# Shaping an antibody Fv against a YafQ family toxin

## The starting interface

The starting design was an antibody Fv whose binding loops lay across several strands and a connecting loop of its target, a type II toxin-antitoxin system YafQ family toxin from Pseudomonas aeruginosa. All structures and binding effects described here were computed, and none was measured in an experiment.

Target sequence: MNREAVLHEQFKRELHNEKQAGRDLTKLKQAMQILSQGGVLPFEYCDGPLVSGQGSHTCVVGIGLHLIYKVDVEMGWVVFARLGSSSIFE

Starting design: VH: EVQLQQSGPELVKPGASVKMSCKASGYTFTSRAIHWVKQKPGQGLEWIGFINMKDDYIKYNEKFKGKATLTSDKSSSTAYMELSSLTSKDSAVYYCARRGYGDVGLAYWGQGTTLTVSS VL: DVLMTQTPLSLPVSLGDQASISCRSSQSLISLFYNERLEWYLQKPGQSPKLLIYKVSNRDSGVPDRFSGSGSGTDFTLKISRVEAEDLGVYYCFQSYSVPYTFGGGTKLEIK

Predicted structure:
């Protein structure tokens, strides 16, 4: 059921930047908790596949704030890869 | 210490099925998936699939769908692979293997089960 | 599927020589989520494969430092700085980035 949360180094840097900017990260924290518990994100997160059939996802975790993550079913991980504006998709 | 002990060699006729085992010890059986790998005599290695015993998720190499069936028995810490509709092309050594802890490769391997399909 | 192409197929060396084995993937193994999942295995005659290198360049526990891995993207190399008799066997690269996971065709290291 529970998944181990794995934080990519890029995500850690981006999270630090968002904290330093004073961003409200409540929705991000809730999303990370749900995913680490093996849950499905509520519809308001606009969760969808980043790459079809590979367990990678993008969702909205604040105004103009996007999260990229992957569920690794072999390892039992949820990997948090990117956090930021729509520029993380470029 | 981590060990994967595989069942003994099998000699079977074409058209039959065989079920081989991989008994795990020295770790929490559900903490890592068990992978299966085929090696035909004198040839290279081919990945068959894995079974994750924590959530019973199975992933197959498409080439082996319909040929291989992966299962497990958590009470005996044993993973199984059944091969069906056997032909001479299925004659090979079959390995089970498990990743190390962390983001590591297949650090633990069974000794292999030799399957011979002979008319 | 990601095709893994190894060269050479056979590598005869003298003891003490440096050996170099190439592995090329048909697709980049660079990932948003992980360090590249490229591994090297040694299989000695009559034995199971043994993990040498994971994530391109990390030696597994107990693997001598004469083994080193390098590369990125689609091109990867395993080097053995001073070949010893115990190094004989077949070397395989392996990607576990994308299903189906795939091995290279193998490189047989043999002493002249």
């Amino acid at each position: 059921m529970n998944r181990e949360a794995v934080l990519h180094e890029q995500f850690k840097r981006e999270l630090h930047n968002e904290k330093q900017a004073g961003r409200d990260l409540t929705k991000l924290k809730q999303a990370m908790q749900i995913l680490s518990q093996g849950g499905v994100l509520p519809f308001e997160y606009c969760d969808g596949p980043l790459v079809s059939g590979q367990g990678s996802h993008t969702c909205v975790v604040g105004i103009g704030l996007h999260l990229i993550y992957k569920v690794d079913v072999e390892m039992g991980w949820v990997v948090f890869a990117r956090l930021g504006s729509s520029s993380i998709f470029e | 210490e981590v060990q994967l002990q595989q069942s003994g060699p099998e000699l079977v006729k074409p058209g039959a099925s065989v079920k081989m085992s991989c008994k795990a010890s020295g770790y929490t059986f559900t903490s890592r998936a068990i992978h299966w790998v085929k090696q035909k005599p004198g040839q290279g290695l081919e990945w068959i699939g894995f079974i994750n015993m924590k959530d019973d998720y199975i992933k197959y190499n498409e080439k082996f769908k319909g040929k291989a069936t992966l299962t497990s028995d958590k009470s005996s810490s044993t993973a199984y692979m059944e091969l069906s509709s056997l032909t001479s092309k299925d004659s090979a050594v079959y390995y089970c293997a498990r990743r190390g802890y962390g983001d590591v490769g297949l650090a633990y391997w069974g000794q292999g089960t030799t399957l011979t399909v002979s008319s | 599927d990601v095709l893994m192409t190894q060269t050479p197929l056979s590598l005869p060396v003298s003891l003490g020589d440096q050996a170099s084995i190439s592995c090329r993937s048909s697709q980049s193994l660079i990932s948003l989520f992980y360090n590249e999942r490229l591994e090297w295995y040694l299989q000695k005659p009559g034995q199971s494969p043994k993990l040498l290198i994971y994530k391109v360049s990390n030696r597994d526990s107990g693997v001598p430092d004469r083994f080193s891995g390098s590369g990125s993207g689609t091109d990867f190399t395993l080097k053995i700085s001073r070949v010893e008799a115990e190094d004989l066997g077949v070397y395989y690269c392996f990607q576990s980035y994308s299903v189906p996971y795939t091995f290279g065709g193998g490189t047989k290291l043999e002493i002249k």

HC and LC mark the binder's heavy and light chains, and numbering runs sequentially along each chain rather than by an antibody scheme.

On the target's strands, LC Phe33 rested against Ser56, Ile68, Tyr69, Lys70, Val79 and Ala81. LC Tyr34 lay over target Lys70, Asp72, Trp77 and Val79 and hydrogen-bonded to Asp72, which also formed a salt bridge with LC Arg37. The backbone of LC Leu32 hydrogen-bonded to target His8.

In the target's loop, Glu74 made hydrogen bonds with HC His35 and LC Tyr101, formed a salt bridge with HC Arg99 and leaned on HC Phe50. HC Asn52 hydrogen-bonded to the backbone of target Val73 and Glu74, and HC Lys54 to that of target Asn2. Nearby, HC Tyr57 touched target Val73, HC Arg32 and Arg99 met target Met75, and HC Asp103 met target Trp77.

Each variant was built on the best design so far, called the current lead, and compared with it.

## The strand surface and the glutamate loop

Changing LC Phe33 to Pro together with LC Tyr101 to His sharply reduced predicted binding. The variant could not be placed reliably on the target, so its contacts were unknown. Proline lacks the broad ring that had covered the strands, and histidine may have been too short to reach target Glu74, but the two effects could not be separated.

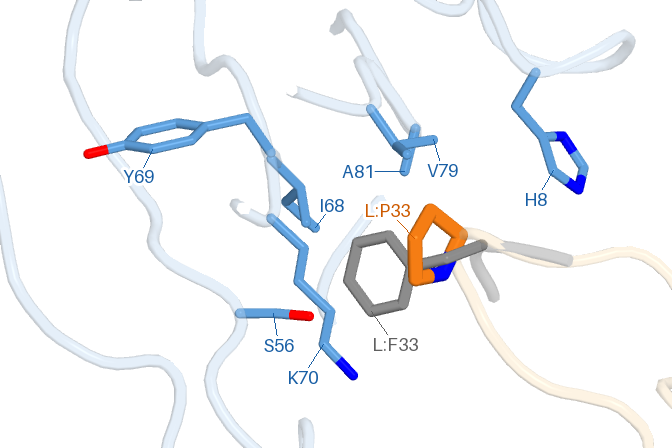
LC Phe33 to Pro is shown near target Ile68, Tyr69, Lys70 and Val79, with the old side chain gray, the new one orange and target residues blue. Here and below, any dashes link polar atoms that lie close in one sampled model; the text follows the consensus of the predictions, so the two can differ.

A variant combining HC Phe50 to Tyr, HC Asn52 to Phe, HC Gly102 to Asp and LC Tyr101 to Met was strongly disfavored by the calculation. No dependable binding geometry emerged. Phenylalanine could not supply the side-chain hydrogen bonds of HC Asn52, nor methionine the hydroxyl that LC Tyr101 offered target Glu74. The other changes added bulk beside target Glu74, Met75 and Trp77, so any of the four may have contributed.

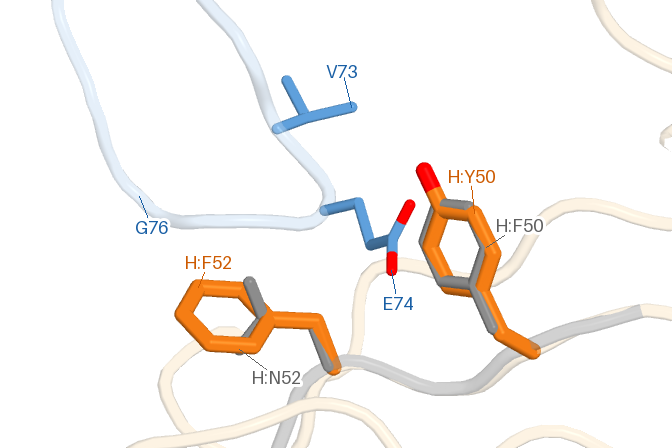
HC Asn52 to Phe and HC Phe50 to Tyr are overlaid on the earlier design's pose beside target Val73, Glu74 and Gly76.

LC Tyr97 to Leu was predicted to be tolerated, with binding about level. The tyrosine had no persistent target contact, and the leucine only grazed target Lys70, which suggested that the ring contributed little. The starting design remained the current lead.

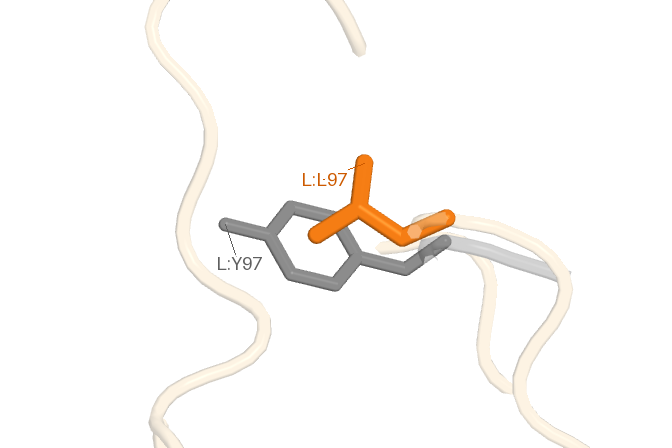
LC Tyr97 to Leu is shown with no target residue close enough to draw.

With LC Phe33 changed to Leu, computed binding went down. Leucine still reached target Lys70 and Ala81 but gave up Ser56, Ile68, Tyr69 and Val79. Hydrophobic character alone was apparently insufficient, since a flat ring can cover a stretch of sheet that a smaller, branched side chain cannot.

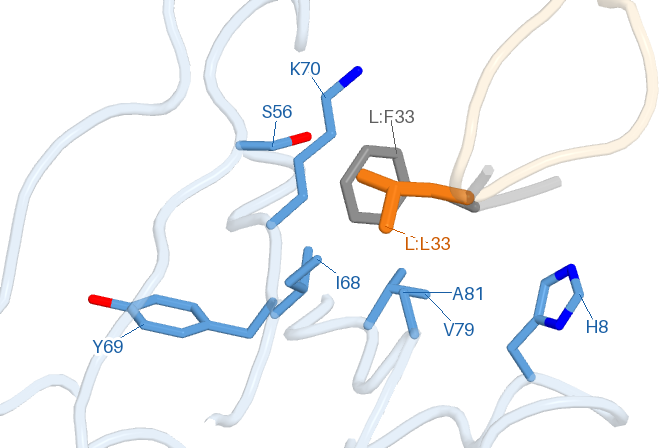
LC Phe33 to Leu is shown with target Ser56, Ile68, Tyr69, Lys70, Val79 and Ala81.

LC Phe33 to Trp was predicted to be damaging. Tryptophan touched the same target residues as phenylalanine, but neighboring LC Tyr34 lost its packing against target Lys70. The larger ring may have crowded its neighbor. Taken with the leucine result, this suggested a site suited to the size and shape of phenylalanine, which was retained.

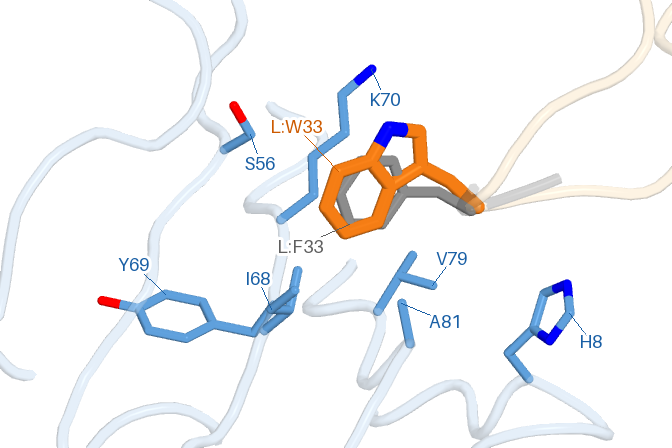
LC Phe33 to Trp is shown with target Ser56, Ile68, Tyr69, Lys70, Val79 and Ala81.

## The first light-chain loop and its surroundings

Pairing HC Ala33 to Leu with LC Leu32 to Phe greatly reduced predicted binding, and the complex could no longer be modelled with confidence. HC Ala33 had just brushed target Glu74, so leucine may have intruded on the groups holding that glutamate. LC Leu32 had bonded to target His8 through its backbone, which a bulky ring might have displaced. Neither explanation was tested alone.

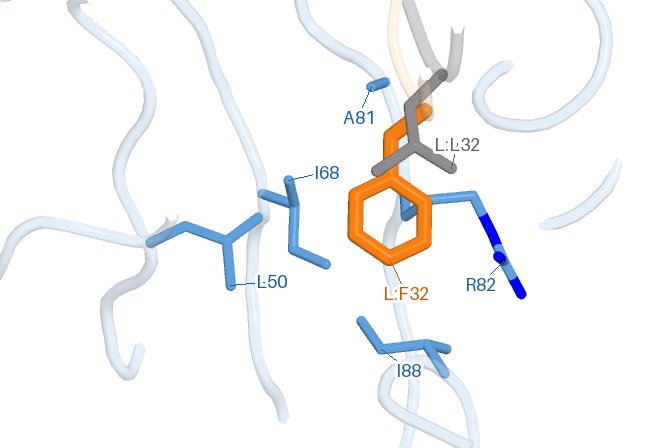
LC Leu32 to Phe is shown among target Leu50, Ile68, Ala81, Arg82 and Ile88.

LC Asn35 to Pro was predicted to be advantageous, and this variant became the current lead. Neither residue made lasting contact with the target, so contacts did not explain the gain. Because proline restricts backbone motion, one possibility was that it steadied the loop carrying LC Phe33 and Tyr34.

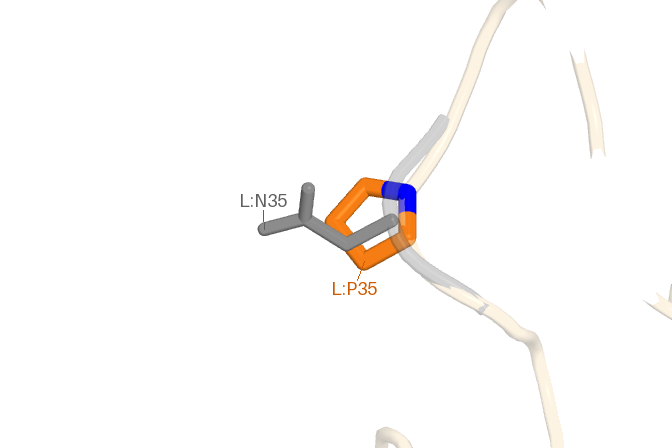
LC Asn35 to Pro is shown with no target residue within drawing range.

When HC Ala33 to Asn, LC Leu32 to Gln, LC Tyr34 to Gln and LC Tyr101 to Lys were combined, computed binding went down steeply. The variant found no reliable position on the target. It lacked the tyrosines that had packed against and hydrogen-bonded to target Asp72 and Glu74, and it carried new polar groups at the other two sites. Lysine could in principle pair with glutamate, but that possibility did not rescue the combination.

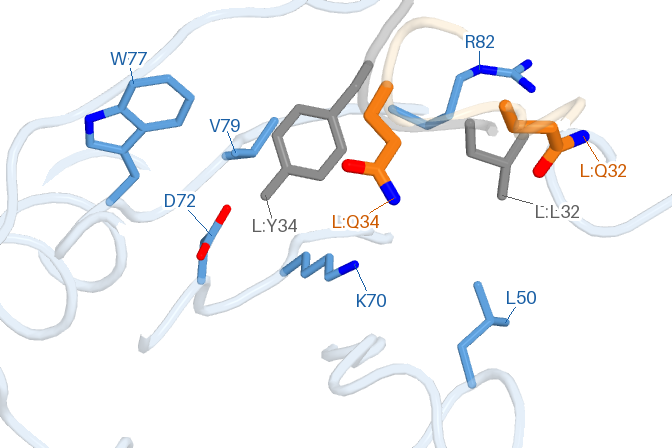
LC Tyr34 to Gln and LC Leu32 to Gln are overlaid on the earlier design's pose near target Leu50, Lys70, Asp72, Trp77 and Val79.

LC Ser96 to Gly left predicted binding essentially unchanged. Neither residue engaged the target consistently, so there was probably little to gain or lose. The change was not kept.

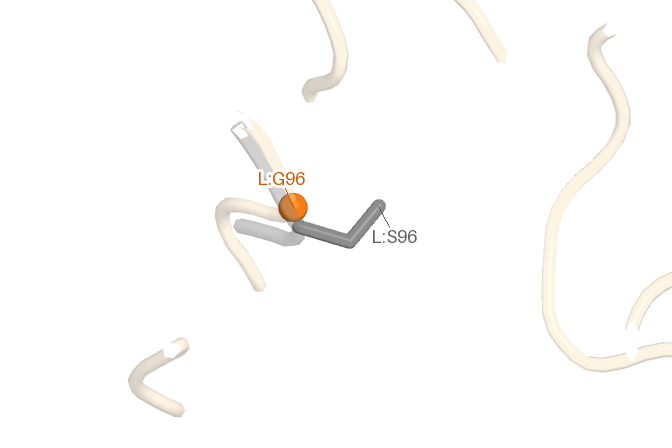
LC Ser96 to Gly is shown with no target residue near enough to include.

## The second heavy-chain loop and the light-chain contacts

The calculation strongly disfavored HC Phe29 to Ser combined with HC Asp55 to Ile. Isoleucine kept the aspartate's contact with target Met1 and added Val73, while HC Ala33 gained packing against target Glu74. These added contacts did not account for the outcome. HC position 29 had no steady hold on the target before or after, but phenylalanine there commonly supports an antibody's first heavy-chain loop from within. Losing that support was a plausible, unproven cause.

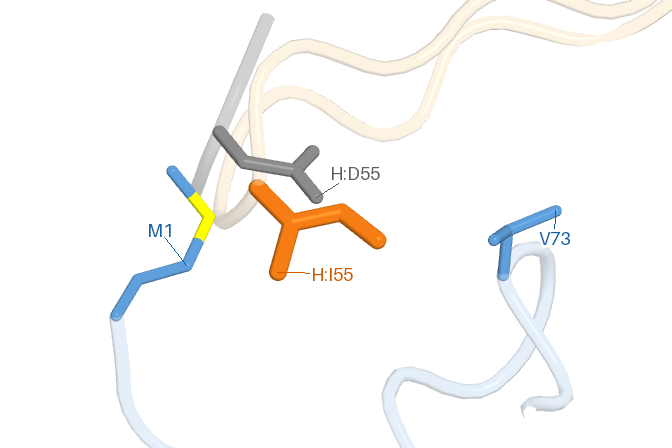
HC Asp55 to Ile is shown beside target Met1 and Val73.

Changing LC Tyr34 to Trp was predicted to be severely damaging. Tryptophan retained only target Val79, losing the packing against Lys70, Asp72 and Trp77 and the hydrogen bond to Asp72. Elsewhere, LC Tyr101 stopped packing against target Glu74, although HC Lys54 picked up target Met1. Tyrosine probably suited this site because its ring fitted the surface while its hydroxyl reached the carboxylate, a geometry the indole did not reproduce.

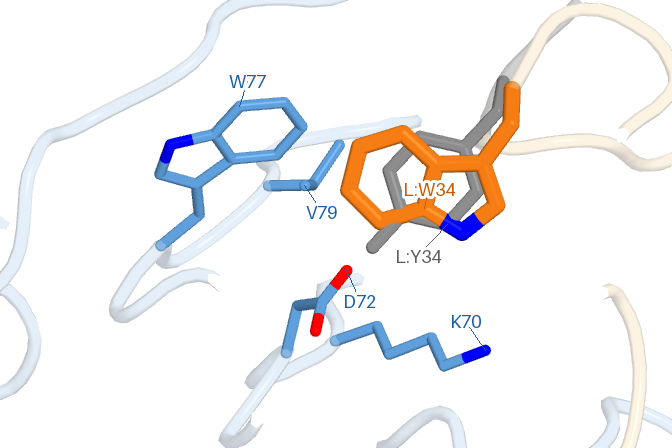
LC Tyr34 to Trp is shown with target Lys70, Asp72, Trp77 and Val79.

With HC Lys54 to Arg, HC Asp55 to Ser, HC Asp56 to Gly and LC Leu32 to Ile, computed binding went up, and all four changes entered the current lead. HC position 54 traded its hydrogen bond to the backbone of target Asn2 for packing against Met1, a contact that HC position 55 gave up. HC position 56 remained without a regular partner, and LC Ile32 preserved the backbone bond to target His8. Removing two negative charges may have helped the approach to an acidic target loop, but no single change could be credited.

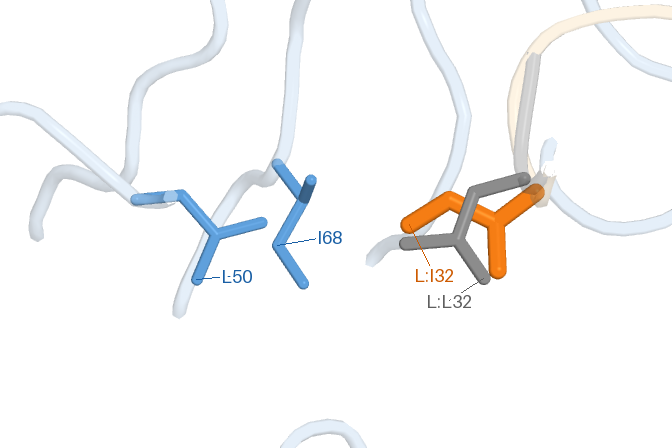
LC Leu32 to Ile is shown beside target Leu50 and Ile68.

## The third loops and the polar contacts

LC Ser96 to Gly, tried again on this new lead, was predicted to be tolerated without a clear gain or loss. As before, the position formed no stable contact with the target, and serine stayed.

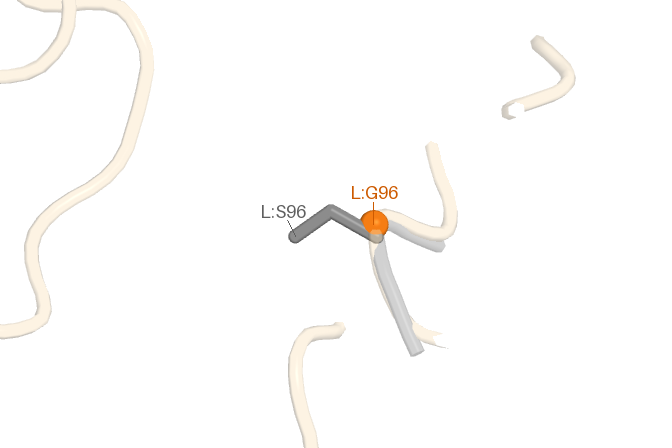
LC Ser96 to Gly is shown without target residues, none being close enough to draw.

Predicted binding was greatly reduced by the pairing of HC Asn52 to Tyr and LC Arg37 to Tyr, and no trustworthy arrangement of the complex was obtained.

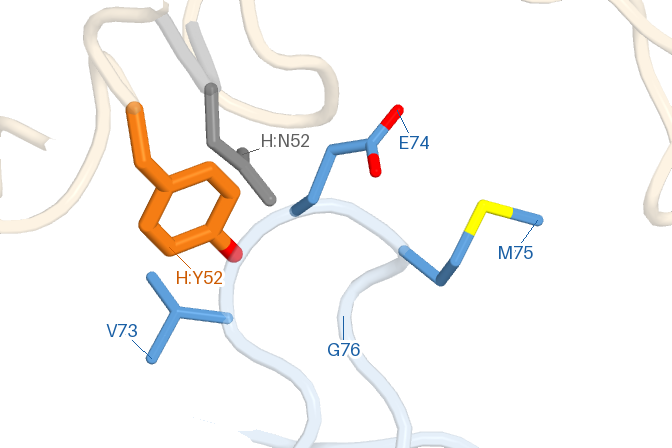
HC Asn52 to Tyr is shown with target Val73, Glu74, Met75 and Gly76.

HC Val104 to Gly together with LC Tyr97 to Leu was favored by the calculation, and both changes were carried forward. Neither position held a steady target contact before or after. Elsewhere, HC Lys59 came to rest against target Val73, while HC Arg32 and Arg99 lost their packing against target Met75. Glycine may have let the third heavy-chain loop settle differently. The leucine change had been neutral alone, but in an earlier design, so its share here remained uncertain.

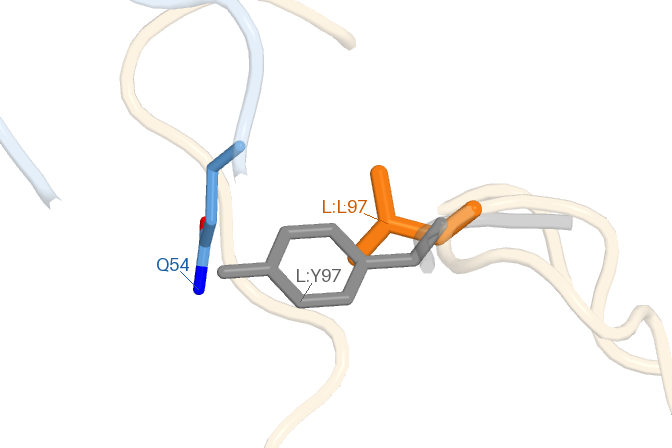
LC Tyr97 to Leu is shown near target Gln54.

## The interface as a whole

This last variant was the best design overall, with a confidently modelled interface and predicted binding greatly improved over the start. It carried HC Lys54 to Arg, Asp55 to Ser, Asp56 to Gly and Val104 to Gly, along with LC Leu32 to Ile, Asn35 to Pro and Tyr97 to Leu.

Final design: VH: EVQLQQSGPELVKPGASVKMSCKASGYTFTSRAIHWVKQKPGQGLEWIGFINMRSGYIKYNEKFKGKATLTSDKSSSTAYMELSSLTSKDSAVYYCARRGYGDGGLAYWGQGTTLTVSS VL: DVLMTQTPLSLPVSLGDQASISCRSSQSLISIFYPERLEWYLQKPGQSPKLLIYKVSNRDSGVPDRFSGSGSGTDFTLKISRVEAEDLGVYYCFQSLSVPYTFGGGTKLEIK

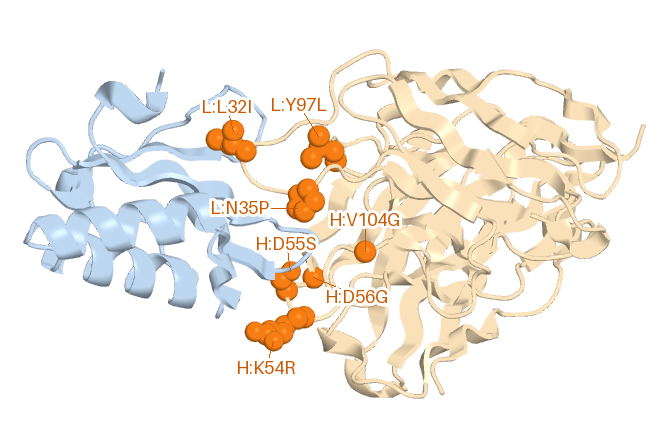
The final complex is shown with the target pale blue, the binder pale orange and side chains that differ from the start as orange spheres.

On the target's strands, the predictions favored closely fitted aromatic rings: phenylalanine at LC 33 and tyrosine at LC 34, with LC Arg37 supplying a positive charge for target Asp72. Around target Glu74, the favored designs all kept the hydrogen-bond donors HC His35 and LC Tyr101, the charge of HC Arg99 and the ring of HC Phe50, with the compact amide of HC Asn52 holding the loop's backbone. Support for these polar-site residues was less direct, since they were changed only in combinations or not at all.

Predicted gains came from the margins of this core, through proline at LC 35 and through combinations that included a less acidic second heavy-chain loop or glycine at HC 104. The calculations argued against resizing the rings at LC 33 and 34, and against combinations that added bulk at HC 33 or HC 52 or replaced the polar partners of target Asp72 and Glu74.